# Minibinder variants against DinB

The target is the damage-inducible protein DinB from Pseudomonadota.

Target sequence: MQALLPTLFQAKAWANQQLFALLEQQLQALAADTQTAAVRMLNHVWLVEQIFQANLQQQPHGFEALNTPDTPTLAALQARQQASDAWYQQYLRSMDASQLGEAVDFRFVDGKPGRMQRCEMLLHLITHGSYHRGMVGRMLAEAGIRPPKDSLTIFLHQTA

Starting binder sequence: GDRDVKVSVEPVRDSKGRVVQLVVKIENILLTAWVQEDGRLTPISAIGADERITSEIMSVRPNPQKVSEEDRRRLRELARRILN

Modelled complex:
Amino acid sequence: MQALLPTLFQAKAWANQQLFALLEQQLQALAADTQTAAVRMLNHVWLVEQIFQANLQQQPHGFEALNTPDTPTLAALQARQQASDAWYQQYLRSMDASQLGEAVDFRFVDGKPGRMQRCEMLLHLITHGSYHRGMVGRMLAEAGIRPPKDSLTIFLHQTA
Amino acid sequence: GDRDVKVSVEPVRDSKGRVVQLVVKIENILLTAWVQEDGRLTPISAIGADERITSEIMSVRPNPQKVSEEDRRRLRELARRILN
Repeated sequence: MQALLPTLFQAKAWANQQLFALLEQQLQALAADTQTAAVRMLNHVWLVEQIFQANLQQQPHGFEALNTPDTPTLAALQARQQASDAWYQQYLRSMDASQLGEAVDFRFVDGKPGRMQRCEMLLHLITHGSYHRGMVGRMLAEAGIRPPKDSLTIFLHQTA
Repeated sequence: GDRDVKVSVEPVRDSKGRVVQLVVKIENILLTAWVQEDGRLTPISAIGADERITSEIMSVRPNPQKVSEEDRRRLRELARRILN
């Protein structure tokens, strides 16, 4: 049986690479406020990935909000996201189906309790990332810049 | 040619300004670590480095709350040794 979660995280990493490569060339063409909004939105995606990384391992983390006070440079955020994508791909290589089905107790940043299976937590990161990348794609489109390729069907039909 | 090894150490802060992660980039090596309450670093991920290289870099023990120029110098020296 083909494992879908590893494929989805490979597709997420590919989508991030496409978006950051485009932004490296085109971010400065956006209005200054839009530049900050795009970077902060992608930083939010990254931060949520760090929170769930800790929760998946039942380890404490220090984040008390869903974004950092500082806006990173695009280059710094790209590096952070690359590290996060690599961690998740390795995490999935280390997990079997039984472990992915196990429930994890954790707390949301507002202190409320959460309980999810690991596979559900991982699926959340896929849908959450796709949602926010789509919002950045909209910011690009409104500025007359074609958004990057981001669909799973495109990823699955790539040839070498 | 003159080899000037690129090293960056980026603290990631929470809403109260406390450093909660440290991101270290040395050329093509990218390491991230959680900063524990007692200041210890717990490595998270490593791109371009195995466990030995990761351990050597973390042995520099940069001050996670305020990364000094001396910390960066030590990392550059280590990087030159590792990359050669």

All structures and binding effects here are computed rather than measured, and only experiments could confirm them.

## The binder's strands

The L30P variant's affinity probably sinks below that of its parent, the starting design. Neither has a reliable placement on DinB, so contacts cannot explain the drop. Binder position 30 lies in strand 3, and proline, which has no backbone NH for pairing with a neighbouring strand, may disturb the sheet.

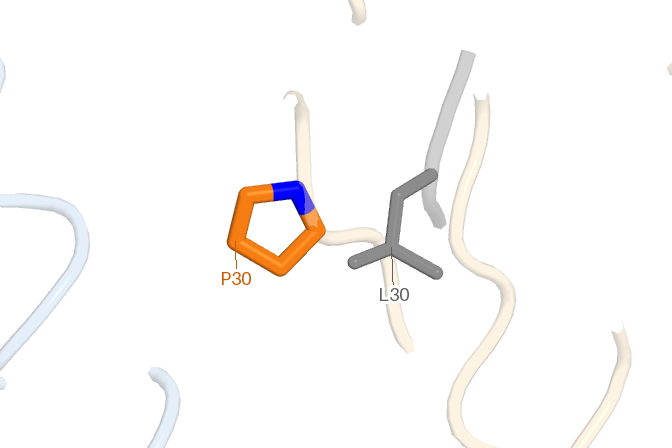
L30P with the old binder laid onto the new pose, the old side chain gray and the new orange; target residues, blue in other close-ups, are too distant to draw. Dashes in these pictures mark polar contacts in a single prediction; some don't hold up in repeat predictions, and the text doesn't count them.

For V12A, in strand 1, the prediction is a decline from the parent's affinity. The binding geometry is again uncertain before and after. Alanine offers less hydrophobic surface than valine and is less suited to a strand, and either could matter.

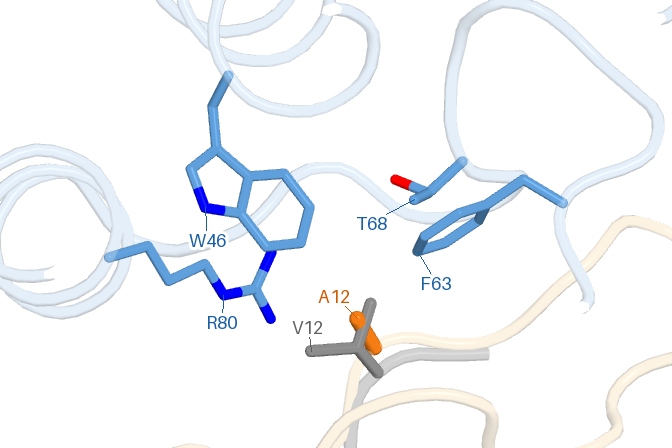
V12A with target residues W46, F63, T68 and R80.

With I44R installed in strand 4, the design is expected to prove an inferior binder. There is still no trustworthy pose to interpret, although a long, charged side chain is plausibly a poor substitute for a branched hydrophobic one. The starting design remains the parent.

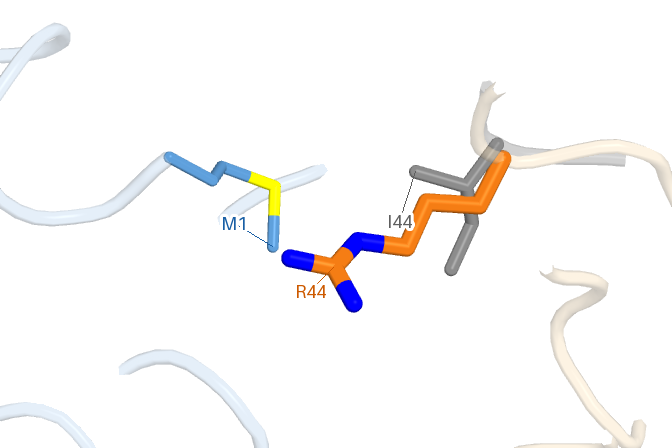
I44R with target residue M1, the old binder laid onto the new pose.

## Strand 1 and the adjoining loop

The way I read the prediction, D14N is a large gain for binding. The model now places the binder confidently, with its loop residue N14 hydrogen bonding to the backbone of target G62 and resting against target F63. Asparagine is about the size of aspartate, but it is neutral and its side chain can donate a hydrogen bond. That probably suits a target loop that offers backbone partners and carries the acidic E64. This variant becomes the parent.

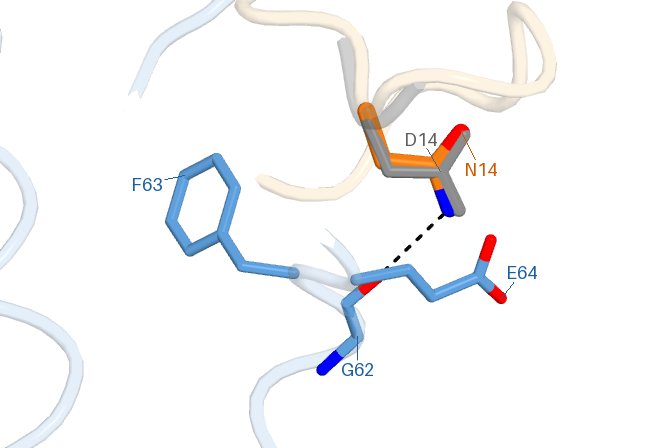
D14N with target residues G62, F63 and E64.

Think of E10L as a downgrade to predicted binding. In strand 1, binder E10 forms a salt bridge with target R80, whereas leucine leans on target A76. Further away, binder S45 loses its hydrogen bond to the backbone of target A83. A small hydrophobic contact apparently cannot replace the charge pair.

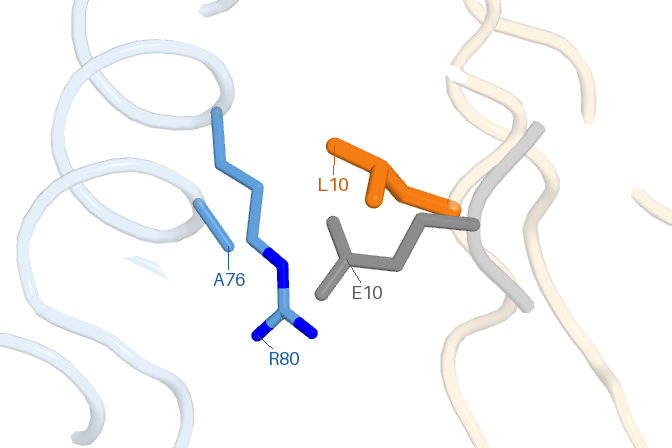
E10L with target residues A76 and R80.

The K16Y variant is computed to bind about as strongly as the parent. The binder's loop lysine both lies against target E64 and forms a salt bridge with it, while tyrosine keeps only the packing. This salt bridge seems to add little, or else the ring makes up for it. The parent keeps K16.

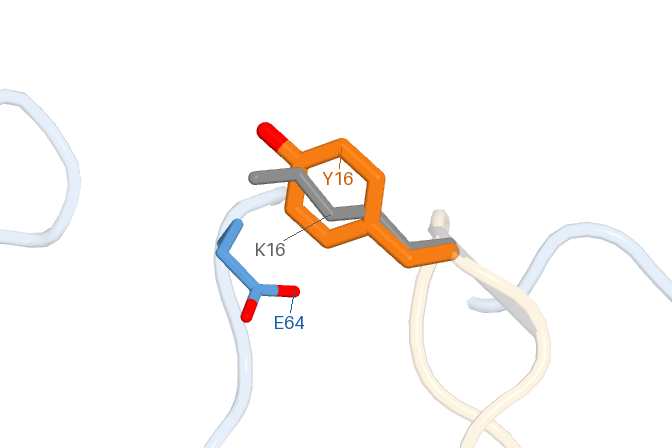
K16Y with target residue E64.

## The sheet facing the target helix

The S45A variant's affinity probably stays level with the parent's. In strand 4, serine hydrogen bonds to the backbone of target A83 and touches both A83 and W87, while alanine retains only the packing against A83. The hydroxyl therefore looks dispensable, but the mutation is not carried forward.

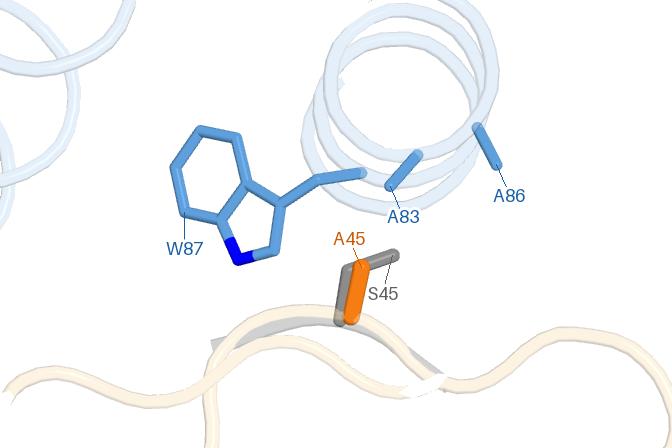
S45A with target residues A83, A86 and W87.

For L30I, the model shows no real departure from the parent's affinity. Leucine contacts target A79 and A83, and isoleucine contacts A79 and Q82, while binder I47 picks up A83. The two isomers seem to cover this alanine-rich helix face about equally well. The parent is unchanged.

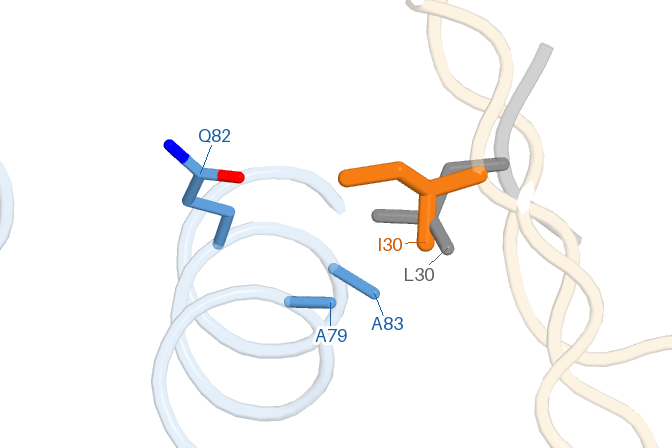
L30I with target residues A79, Q82 and A83.

With E10D/L30I/T32S installed, the design is expected to prove a superior binder. The shorter D10 preserves the salt bridge with target R80, I30 again trades target A83 for Q82, and S32 in strand 3 only grazes A83, as threonine does. Binder V23 gains contact with target A79, while binder I44 loses contact with target Q53. L30I alone is neutral and the other mutations are not isolated, so the credit belongs to the combination, which becomes the parent.

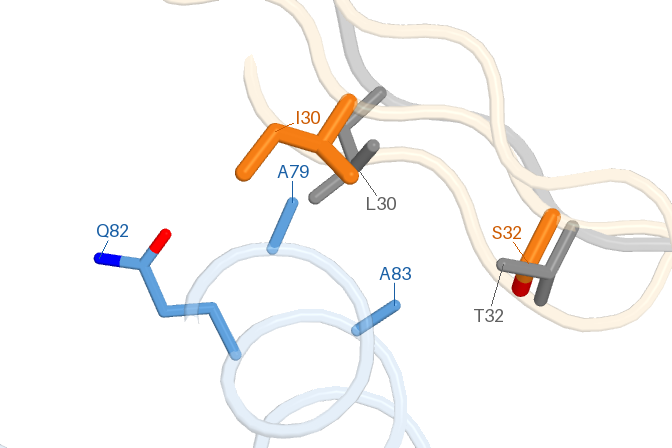
L30I and T32S with target residues A79, Q82 and A83.

## Across the loop and helix contacts

As I read the model, D10Y/R13A/N14Q is a large loss for binding. The variant has no dependable pose. In the parent, D10 pairs with target R80, R13 brushes target F63, T68, P69 and D70, and N14 hydrogen bonds to target G62 and E64 while packing against F63 and E64. Tyrosine removes the charge and glutamine may push the amide too far out, but no single mutation can be blamed.

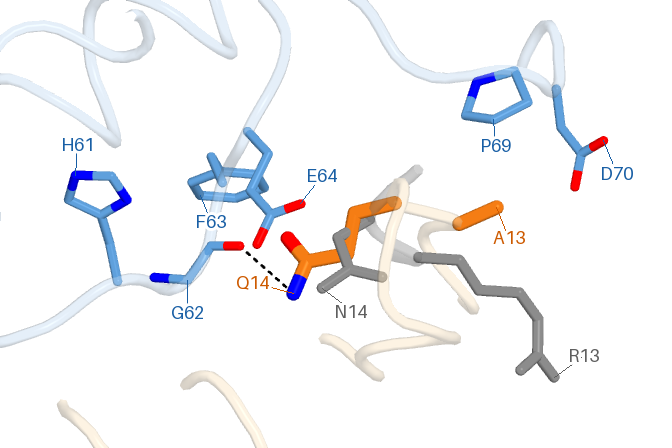
N14Q and R13A with target residues H61 to E64, P69 and D70.

Think of K25Y/I30M/I47L as a steep downgrade to predicted binding. In strand 2, Y25 settles against target A79, which lysine hardly reaches. M30 keeps A79 but exchanges target Q82 for A83. L47 only skims target A86, whereas isoleucine packs against both Q82 and A86. Binder V23 also loses A79, and binder I44 regains target Q53. The reshaped surface may fit the helix less closely, though each mutation's share is unknown.

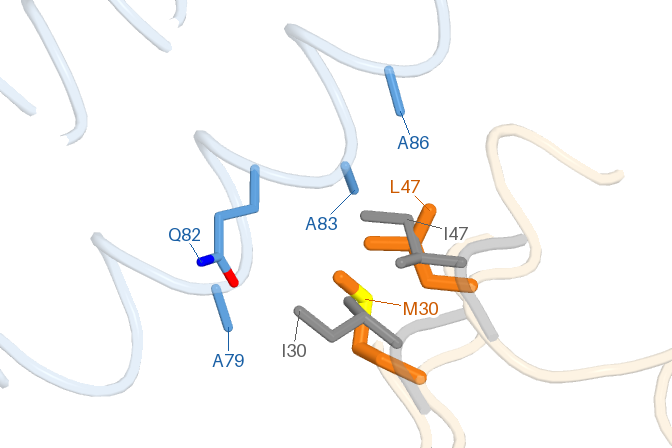
I30M and I47L with target residues A79, Q82, A83 and A86.

The R13T/S15F/V20F variant is computed to bind far more weakly than the parent, and its placement becomes uncertain. In the parent, R13 makes only glancing contacts, but S15 hydrogen bonds to target E64 through both backbone and side chain, and V20 in strand 2 sits against target G62 and F63. The phenylalanines remove a hydroxyl and add bulk, which could crowd the target loop, although a contribution from R13T cannot be excluded.

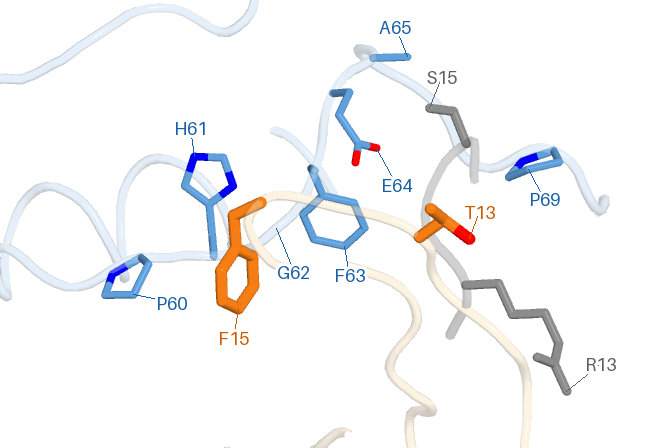
S15F and R13T, with the variant laid onto the parent's pose, beside target residues P60 to A65 and P69.

## Binder loops and strand 1

The R61F variant's affinity probably rises above the parent's. Neither arginine nor phenylalanine at this binder loop position makes a lasting contact with DinB, so the contacts do not explain the gain. An effect on the binder's own conformation is one possibility. R61F joins the parent.

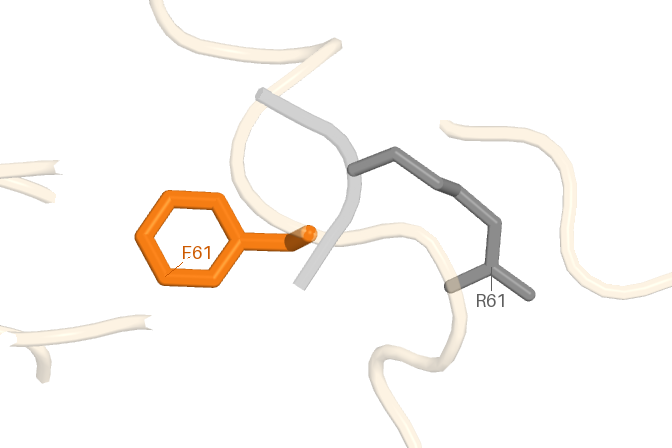
R61F, with no target residue near enough to draw.

For V12F/R13K/R18P, the prediction is a sharp decline from the parent's affinity, with no well-defined pose. In the parent, V12 nestles against target W46, F63 and R80, while R13 and the loop residue R18 touch the target only lightly, the latter at G62. Either extra bulk at position 12 or a proline constraining the loop could be responsible, and this variant cannot separate them from R13K.

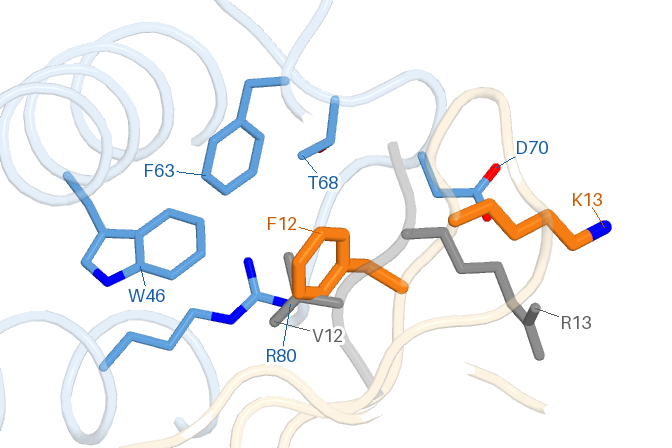
V12F and R13K with target residues W46, F63, T68, D70 and R80.

With V12F installed alone, the design is expected to prove a far inferior binder. Phenylalanine keeps target W46 and R80 but loses F63. Binder N14 gives up its hydrogen bond and packing with target E64, and binder S15 loses its backbone hydrogen bond to that residue. A salt bridge from binder K16 to E64 and a contact from binder S45 to target W87 do not compensate. The ring probably shifts the neighbouring loop, and V12F could by itself account for the preceding result. Since alanine also fares worse in the starting design, this site appears to prefer a side chain of valine's size.

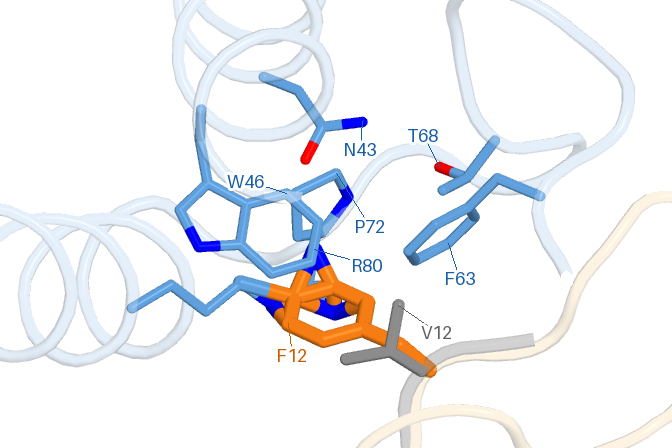
V12F with target residues N43, W46, F63, T68, P72 and R80.

## The whole interface

The best design of the series carries E10D/D14N/L30I/T32S/R61F and is predicted to bind far better than the start, with a confidently modelled interface.

Final binder sequence: GDRDVKVSVDPVRNSKGRVVQLVVKIENIILSAWVQEDGRLTPISAIGADERITSEIMSVFPNPQKVSEEDRRRLRELARRILN

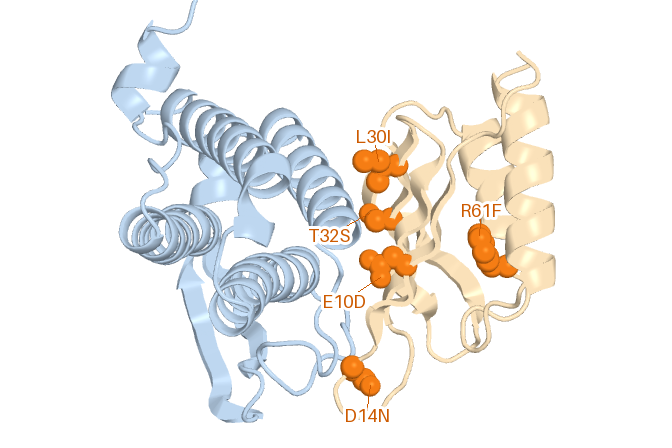
The final complex, with the target pale blue, the binder pale orange and the side chains that differ from the start as orange spheres.

At the target loop from G62 to E64, the predictions favor compact, neutral hydrogen bonding partners. The clearest case is asparagine rather than aspartate at binder position 14, with S15 bonding alongside and V20 packing nearby. They also favor valine at position 12, among target W46, F63 and R80, and an acidic residue at position 10 to pair with R80.

Along the target helix from A79 to W87, the modelled interface uses the binder's branched hydrophobic residues V23, I30, I44 and I47. Leucine also serves at position 30, as do alanine at 45 and tyrosine at loop position 16. Binder Q21 and W34 pack against the target and hydrogen bond to its Q50 and Q53, respectively, though no variant tests them. Phenylalanine is favored over arginine at binder position 61 despite making no steady contact.

The predictions argue against removing the acid at position 10, shrinking or enlarging V12, and placing proline at 30 or arginine at 44. On the weaker evidence of combined mutations, they also discourage bulkier residues at 14, 15 and 20, and reshaping positions 25, 30 and 47 together.